The surface that the binder covers on coenzyme PQQ synthesis protein D (PqqD), from an unclassified Roseburia, is built mostly of helices and loops. It combines hydrophobic side chains, a stretch of accessible loop backbone and several acidic residues.

Target sequence: MNTTKNYQLRQAAGEYWLIRMDQQRFVYEKPIMLNEVGAMIWQQYMQGQTEKGIAALLQQTYGIDDQEAYQDVQQFIRQLREQGII

The binder is a nanobody of 125 residues, with this starting sequence: QVQLVESGGGLVQAGGSLRLSCAASGRSFSTYDMGWFRQAPGKEREFVAAIYFVNGRTYYADSVKGRFTISRDNAKNTVYLQMNSLKPEDTAVYYCAAARRAYIGLFQEEDAKYWGQGTQVTVSS

Computed backbone of the complex, before any changes:
């Protein structure tokens, strides 16, 4: 259902990190590492872009086959949902 | 049809070097993350090294950092593992693996879609 979690994207040490900003004092959630493409998918998705729109961007930017790019985006979003991030 | 074939394994003395190759065929793997895993007798298969598609970034298990180097040549559809300063505990079957791109976290065994058959590396004391 809806979550109160708030994640922010930060860049450090050549990687990207999703950091939970509303953490409780007794519970710390360690940052989640994303690579450059993962960070791009996150940013586009948070801006309201469709999964197909993001996949088209992956194809244009990295030369990933259209069907594979769509599957990658779907899997990425599914992983975020399974982890409760979105 | 799609195959990953490892080569370059063998018997080597401690302190020596070997270079493993993983030749891929049946499709291009230039947009896949590639990795090496190894399995010693009676032990679980463990991560050794990975090279990522997006930025070519490499990652290593702590036990091999500074001694092993993974690289890839996309024109040859081949991944390499240069193993220096070999130790008896490096003795294992080494497997090449290809996974769809890992955008979250590091390459895990469960991410692998394709596996090679393995090549034996034996390091004598």
């Amino acid at each position: 259902m809806n979550t109160t979690k708030n994640y922010q994207l930060r860049q450090a040490a050549g990687e990207y990190w999703l950091i939970r900003m509303d953490q409780q004092r007794f519970v710390y959630e360690k940052p989640i590492m994303l690579n450059e493409v993962g960070a791009m998918i996150w940013q586009q998705y948070m801006q309201g872009q469709t999964e197909k729109g993001i996949a088209a961007l992956l194809q244009q930017t990295y030369g990933i086959d259209d069907q594979e790019a769509y599957q990658d985006v779907q899997q990425f979003i599914r992983q975020l949902r399974e982890q409760g991030i979105i | 049809q799609v195959q990953l074939v490892e080569s370059g394994g063998g018997l080597v003395q401690a302190g020596g070097s070997l270079r493993l190759s993983c030749a891929a065929s049946g499709r291009s793997f230039s947009t896949y993350d590639m990795g090496w895993f190894r399995q010693a007798p009676g032990k679980e298969r463990e991560f050794v090294a990975a090279i990522y598609f997006v930025n070519g970034r490499t990652y290593y298990a702590d036990s091999v950092k500074g001694r092993f180097t993974i690289s890839r040549d996309n024109a040859k559809n081949t991944v390499y593992l240069q193993m220096n300063s070999l130790k008896p505990e490096d003795t294992a079957v080494y497997y090449c693996a290809a996974a769809r791109r890992a955008y979250i976290g590091l390459f895990q065994e469960e991410d692998a879609k394709y596996w090679g058959q393995g090549t034996q590396v034996t390091v004598s004391s």

Numbering runs sequentially along each chain and follows no antibody scheme. All structures and changes in binding here are computed predictions, unconfirmed by measurement. Each step makes one or two substitutions in the current lead, meaning the best design so far.

Step 1 makes F53Y and V54I in CDR2. Binder Phe53 rests against target Tyr62 and Ile64, and binder Val54 against target Val37. Predicted binding strength for this variant is lower than for the current lead. The model cannot place the variant reliably, so its contacts are unknown. Both side chains grow, which may crowd the patch, but neither can be blamed alone.

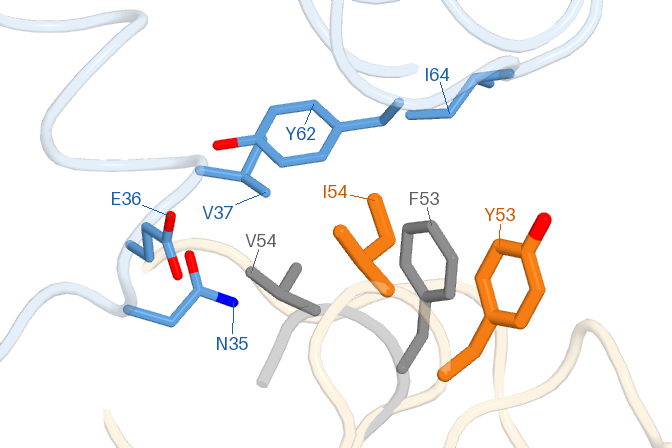
F53Y and V54I, with old side chains in gray, new ones in orange, and target residues including Val37, Tyr62 and Ile64 in blue. Only one of the repeated predictions is pictured each time, with dashes for its possible hydrogen bonds; the text counts only contacts that most of the models share.

Step 2 replaces two binder arginines through R57T and R100Q. Arg57 hydrogen-bonds to the backbone of target Gly14 and forms a salt bridge with Glu15, while Arg100 pairs with target Asp72. The computed effect on target engagement is about neutral, and the lead stays. Thr57 has no stable contact, and Gln100 only grazes target Gln71 and Asp72. These salt bridges therefore appear dispensable in the starting design, perhaps because exposed charges are nearly as well satisfied by water.

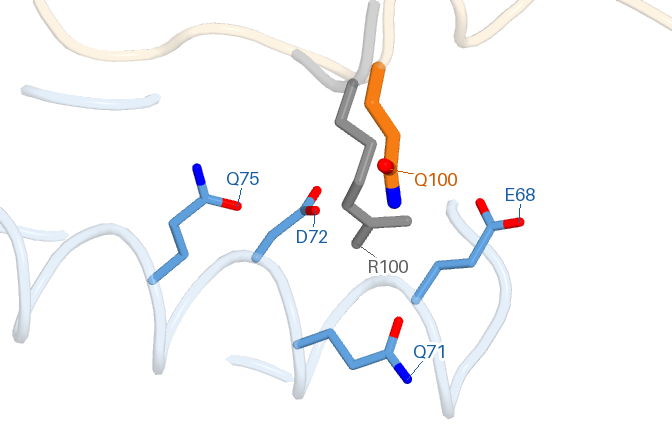
R100Q beside target Glu68, Gln71, Asp72 and Gln75.

Step 3 brings Y103P and G105N into CDR3. Binder Tyr103 pairs its backbone with that of target Asn35, lies against Val37, Ile41, Asp72 and Phe76, and hydrogen-bonds to Asp72. Binder Gly105 makes a main-chain hydrogen bond with target Met33. With both substitutions in place, the target is predicted to be engaged worse than by the current lead. No dependable complex emerges. Proline lacks an amide hydrogen and asparagine is less flexible than glycine, so either could upset the backbone pairing.

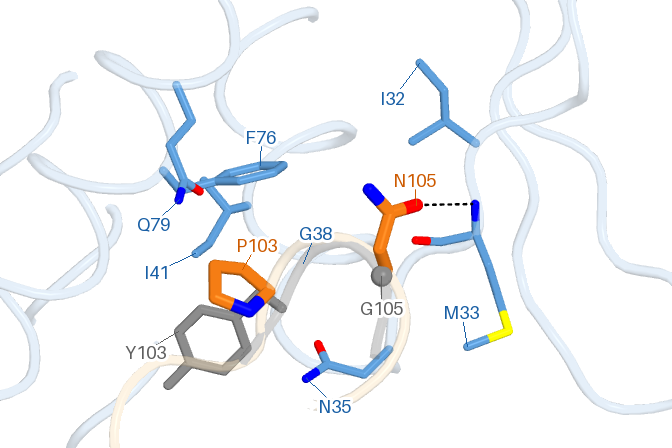
Y103P and G105N with target Met33, Asn35, Ile41 and Phe76.

Step 4 combines Y59I and A102M. Binder Tyr59 touches and hydrogen-bonds to target Glu15, and the backbone of binder Ala102 bonds to target Asn35. Modelled binding strength seems level with the current lead, which is retained. Ile59 makes no lasting contact, Met102 keeps the backbone bond, and binder Ile104 loses target Leu80. A main-chain bond can survive a change of side chain, which may explain the tolerance at position 102.

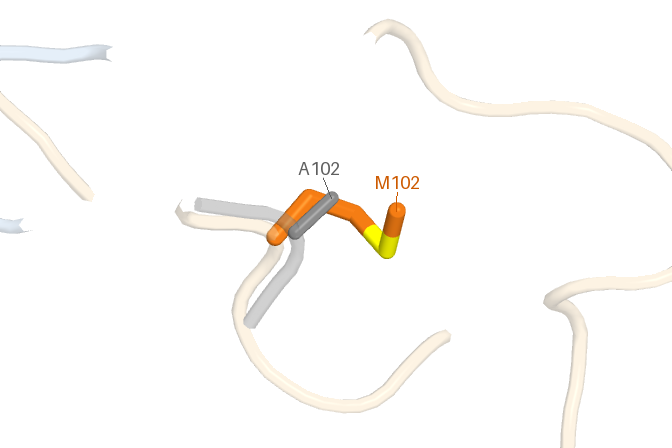
A102M, with no target residue near enough to be drawn.

Step 5 is R101L. Binder Arg101 leans on target Ile64 and forms salt bridges with Glu68 and Asp72. Predicted engagement is comparable to that of the current lead, so the substitution is not kept. Leu101 touches target Asp72, and binder Ile104 again loses Leu80. Meanwhile binder Arg100 picks up target Glu68, and binder Thr31 and Phe53 reach target Ile64 and Val37, respectively. These neighbours plausibly compensate for the missing arginine.

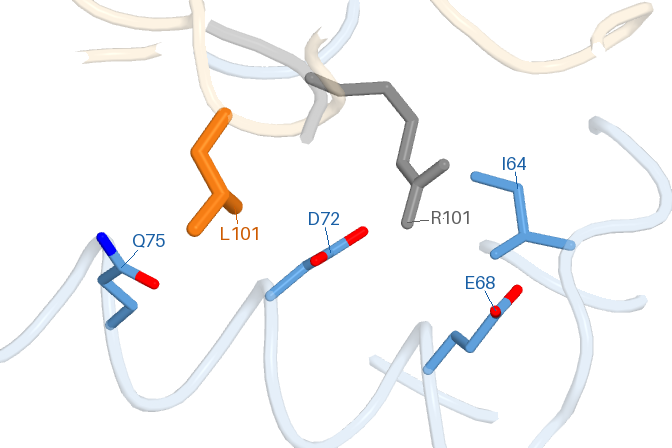
R101L among target Ile64, Glu68, Asp72 and Gln75.

Step 6 pairs V54P with E109A. Binder Val54 touches target Val37, whereas binder Glu109 has no consistent partner. With these in place, modelled engagement is far better, and the variant becomes the current lead. Pro54 fits against target Glu36, Val37 and Tyr62. Binder Thr31 and Phe53 gain target Ile64 and Val37, and binder Tyr32 hydrogen-bonds to target Glu68. Ala109 stays out of contact. Proline may stiffen CDR2 in a useful shape, although removing a negative charge could also help against an acidic surface.

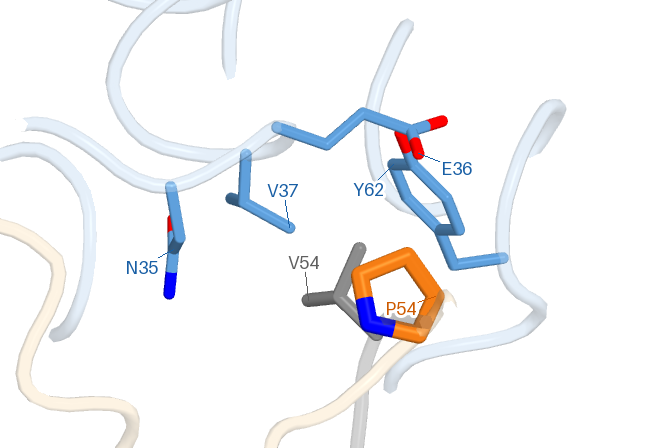
V54P beside target Asn35, Glu36, Val37 and Tyr62.

Step 7 adds D33I and R101Y to this lead. Binder Asp33 only brushes target Asn35, while binder Arg101 contacts target Ile64 and pairs with Glu68 and Asp72. Expected binding strength is far lower than for the current lead, and the model finds no reliable arrangement. Since leucine at 101 is tolerated in step 5, lost charge seems an incomplete explanation. The bulk of tyrosine or the change at 33 may matter too.

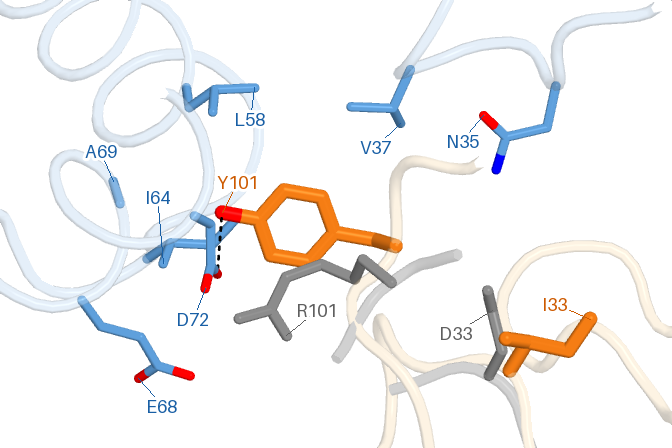
D33I and R101Y with target Asn35, Val37, Ile64, Glu68 and Asp72.

Step 8 makes R57H. Binder Arg57 now hydrogen-bonds to the backbone of target Ala13 and forms a salt bridge with Glu15. The predicted effect is a large reduction in engagement. His57 still touches and hydrogen-bonds to Glu15, but the salt bridge goes, as do both of those made by binder Arg101, although binder Arg100 gains one with target Glu68. Threonine at 57 is tolerated in step 2, so the cost may reflect this wider rearrangement in a different lead.

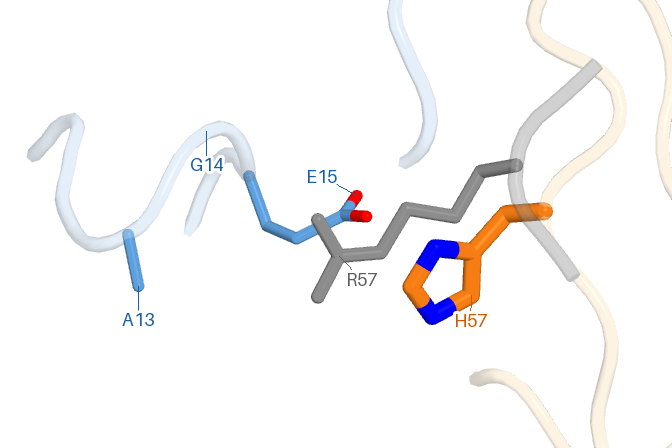
R57H next to target Ala13, Gly14 and Glu15.

Step 9 introduces I104V and L106F. Binder Ile104 sits among target Leu34, Phe76, Gln79 and Leu80, and binder Leu106 lies on target Met33. With this pair in place, computed engagement is far worse than for the current lead. Val104 touches target Met33 and Asn35 instead, Phe106 has no steady partner, and binder Tyr103 loses its backbone pairing with Asn35. The loop appears to slip, possibly because valine underfills the hydrophobic pocket or phenylalanine fits poorly beside it.

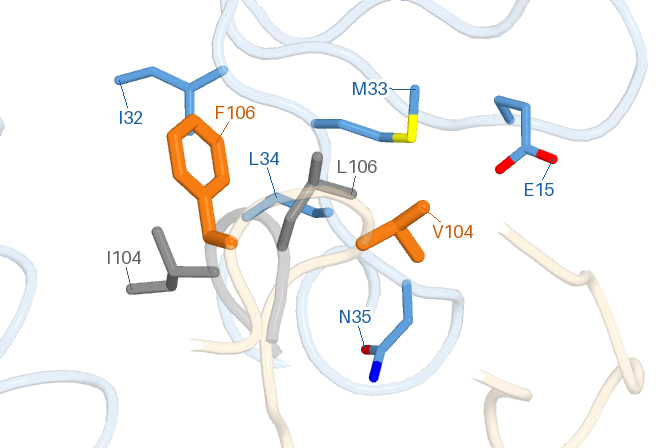
I104V and L106F near target Met33, Leu34 and Asn35, with the old binder overlaid on the new pose.

Step 10 is F53M. The ring of binder Phe53 lies against target Val37, Tyr62 and Ile64. Binding strength is predicted to be far lower than for the current lead. Met53 merely skims target Asn35, and in CDR1 binder Arg27 and Tyr32 lose target Glu68 while Thr31 loses Ile64. A flat, rigid ring probably seats this side of the nanobody in a way that flexible methionine cannot.

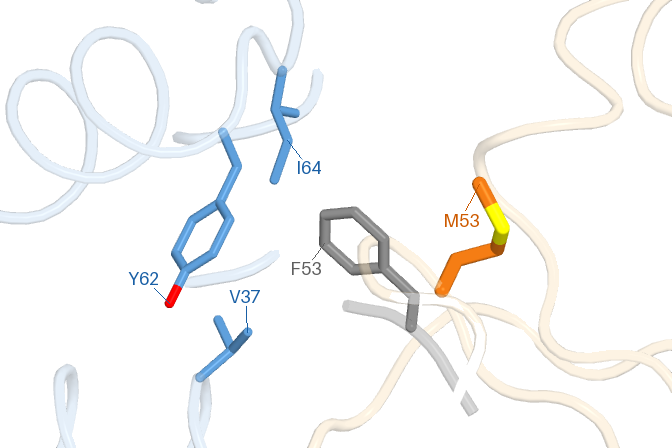
F53M facing target Val37, Tyr62 and Ile64.

Step 11 makes G105I, at the binder glycine whose backbone pairs with target Met33. Modelled engagement is greatly reduced relative to the current lead. Ile105 keeps that bond and adds packing against target Met33, Leu34 and Asn35. However, binder Tyr32, Phe53 and Pro54 lose target Glu68, Val37 and Glu36, respectively. The added bulk may lever the other loops away, so a local gain in contact can cost more elsewhere.

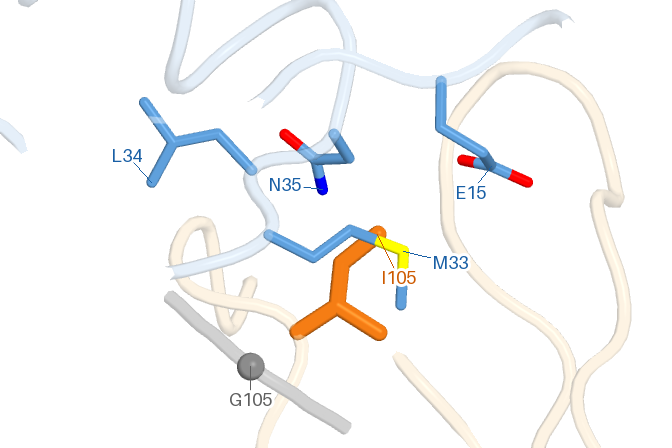
G105I alongside target Glu15, Met33, Leu34 and Asn35.

Step 12 is A99G, at a binder alanine with no regular target contact. With glycine in place, the target is expected to be engaged worse than by the current lead. Gly99 is also out of contact, yet binder Arg100, Tyr103 and Ile104 each give up an interaction, with target Gln71, Asn35 and Leu80 in turn. The effect is presumably indirect, with glycine loosening the base of CDR3.

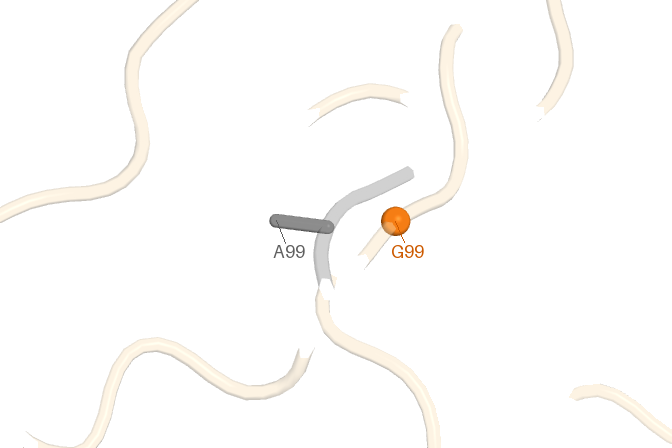
A99G, with no target residue within drawing range.

Step 13 makes Y103R. Besides pairing with the backbone of target Asn35, binder Tyr103 contacts Asn35, Val37, Gly38, Ile41, Asp72 and Phe76, and hydrogen-bonds to Asp72. Predicted binding strength is far higher, and this variant becomes the current lead. Arg103 confines itself to Asn35, keeping the pairing and adding another backbone hydrogen bond. The backbone of binder Arg101 also bonds to Asn35, binder Ala102 reaches target Val37, and binder Phe53 meets target Glu36. Binder Thr31, Tyr32 and Pro54 each lose a contact. The loop may settle closer around Asn35, and positive charge may suit the acidic surroundings, but the contacts do not fully explain so large a gain.

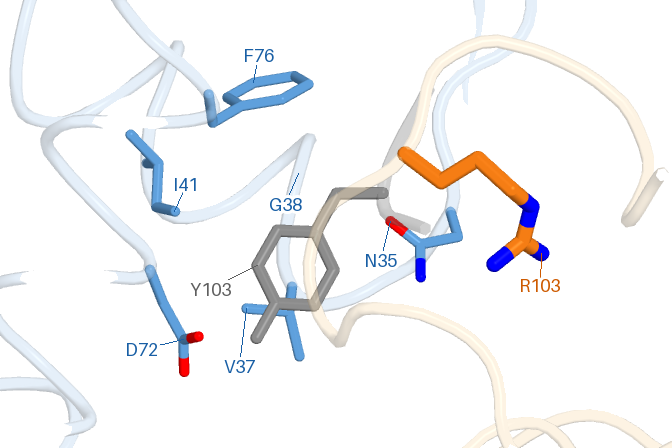
Y103R with target Asn35, Val37, Ile41, Asp72 and Phe76.

Step 14 combines R101K and I104L. Binder Arg101 bonds to target Asn35, touches Val37 and Ile64, and bridges to Glu68 and Asp72. Binder Ile104 occupies the pocket of target Leu34, Phe76, Gln79 and Leu80. The computed effect is much weaker engagement than in the current lead. Lys101 keeps the backbone bond but neither salt bridge, while Leu104 retains the pocket contacts and adds target Ile32. Lysine may fail to span both acids as arginine does, although the different branching of leucine could also be responsible.

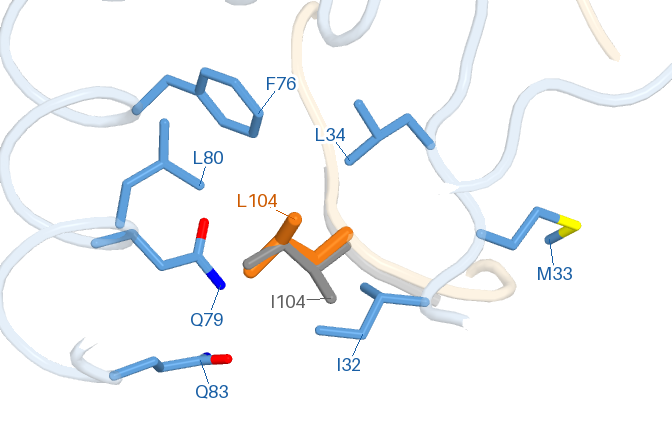
I104L among target Ile32, Leu34, Phe76, Gln79 and Leu80.

Step 15 introduces R100K and L106P. Binder Arg100 by now only grazes target Asn35 and Gln75, and binder Leu106 rests on target Met33. With both in place, the target is predicted to be engaged better, and the pair is carried forward. Lys100 settles against Gln75 and Pro106 keeps Met33. Binder Tyr52 also reaches Met33, and binder Ile104 extends to target Gln83. Proline may steady the loop, but its share cannot be separated from that of lysine.

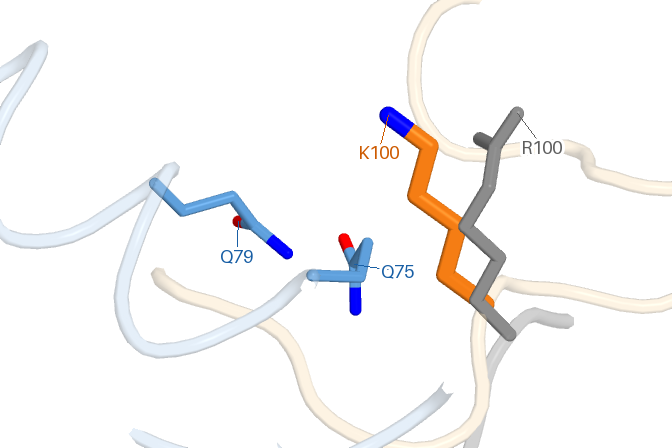
R100K beside target Gln75 and Gln79.

Step 16 makes D33H and I104F. Binder Asp33 hydrogen-bonds to target Asn35, and binder Ile104 contacts target Leu34, Phe76, Gln79, Leu80 and Gln83. Modelled binding strength seems far lower than for the current lead. His33 keeps the hydrogen bond, and Phe104 adds target Ile32 and Ile85. Yet binder Tyr52 loses target Met33, and binder Arg57 loses its packing and salt bridge with target Glu15. Either larger side chain might displace CDR2.

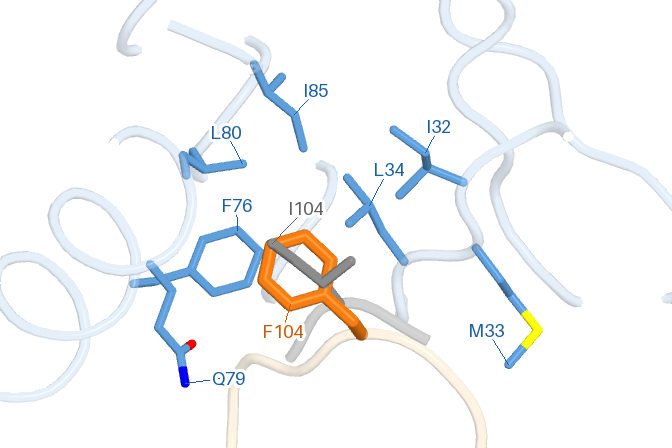
I104F among target Ile32, Leu34, Phe76, Leu80 and Ile85.

The best design overall is the lead from step 15, which carries V54P, R100K, Y103R, L106P and E109A. It is predicted to bind far better than the starting nanobody, and its interface is modelled with confidence.

Final sequence: QVQLVESGGGLVQAGGSLRLSCAASGRSFSTYDMGWFRQAPGKEREFVAAIYFPNGRTYYADSVKGRFTISRDNAKNTVYLQMNSLKPEDTAVYYCAAAKRARIGPFQAEDAKYWGQGTQVTVSS

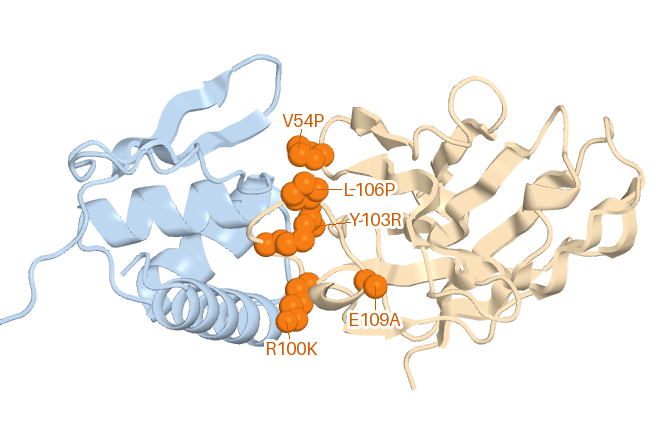
The whole final complex, with the target in pale blue, the binder in pale orange, and side chains that differ from the start as orange spheres.

The predictions favor a binder whose CDR3 backbone, from positions 101 to 105, hydrogen-bonds to target Met33 and Asn35, with isoleucine at 104 filling the pocket around target Leu34, Phe76 and Leu80. They prefer arginine to tyrosine at binder position 103, glycine at 105 and alanine at 99. In CDR2 they favor phenylalanine at 53 against target Val37 and Tyr62. Prolines at binder positions 54 and 106 also belong to improved designs, although each arrives with a partner, Ala109 or Lys100. Binder arginines at 27, 57 and 101 meet the target acids Glu15, Glu68 and Asp72, and the latter two seem worth keeping in the improved leads even though the starting design can spare them.

The changes to avoid, on these predictions, are methionine at 53, histidine at 57, glycine at 99 and bulk at 105. Replacing binder Asp33 or Ile104 also looks risky, though that evidence comes only from paired substitutions. Extra contact at one position is of little use if the other loops lose their hold on the target.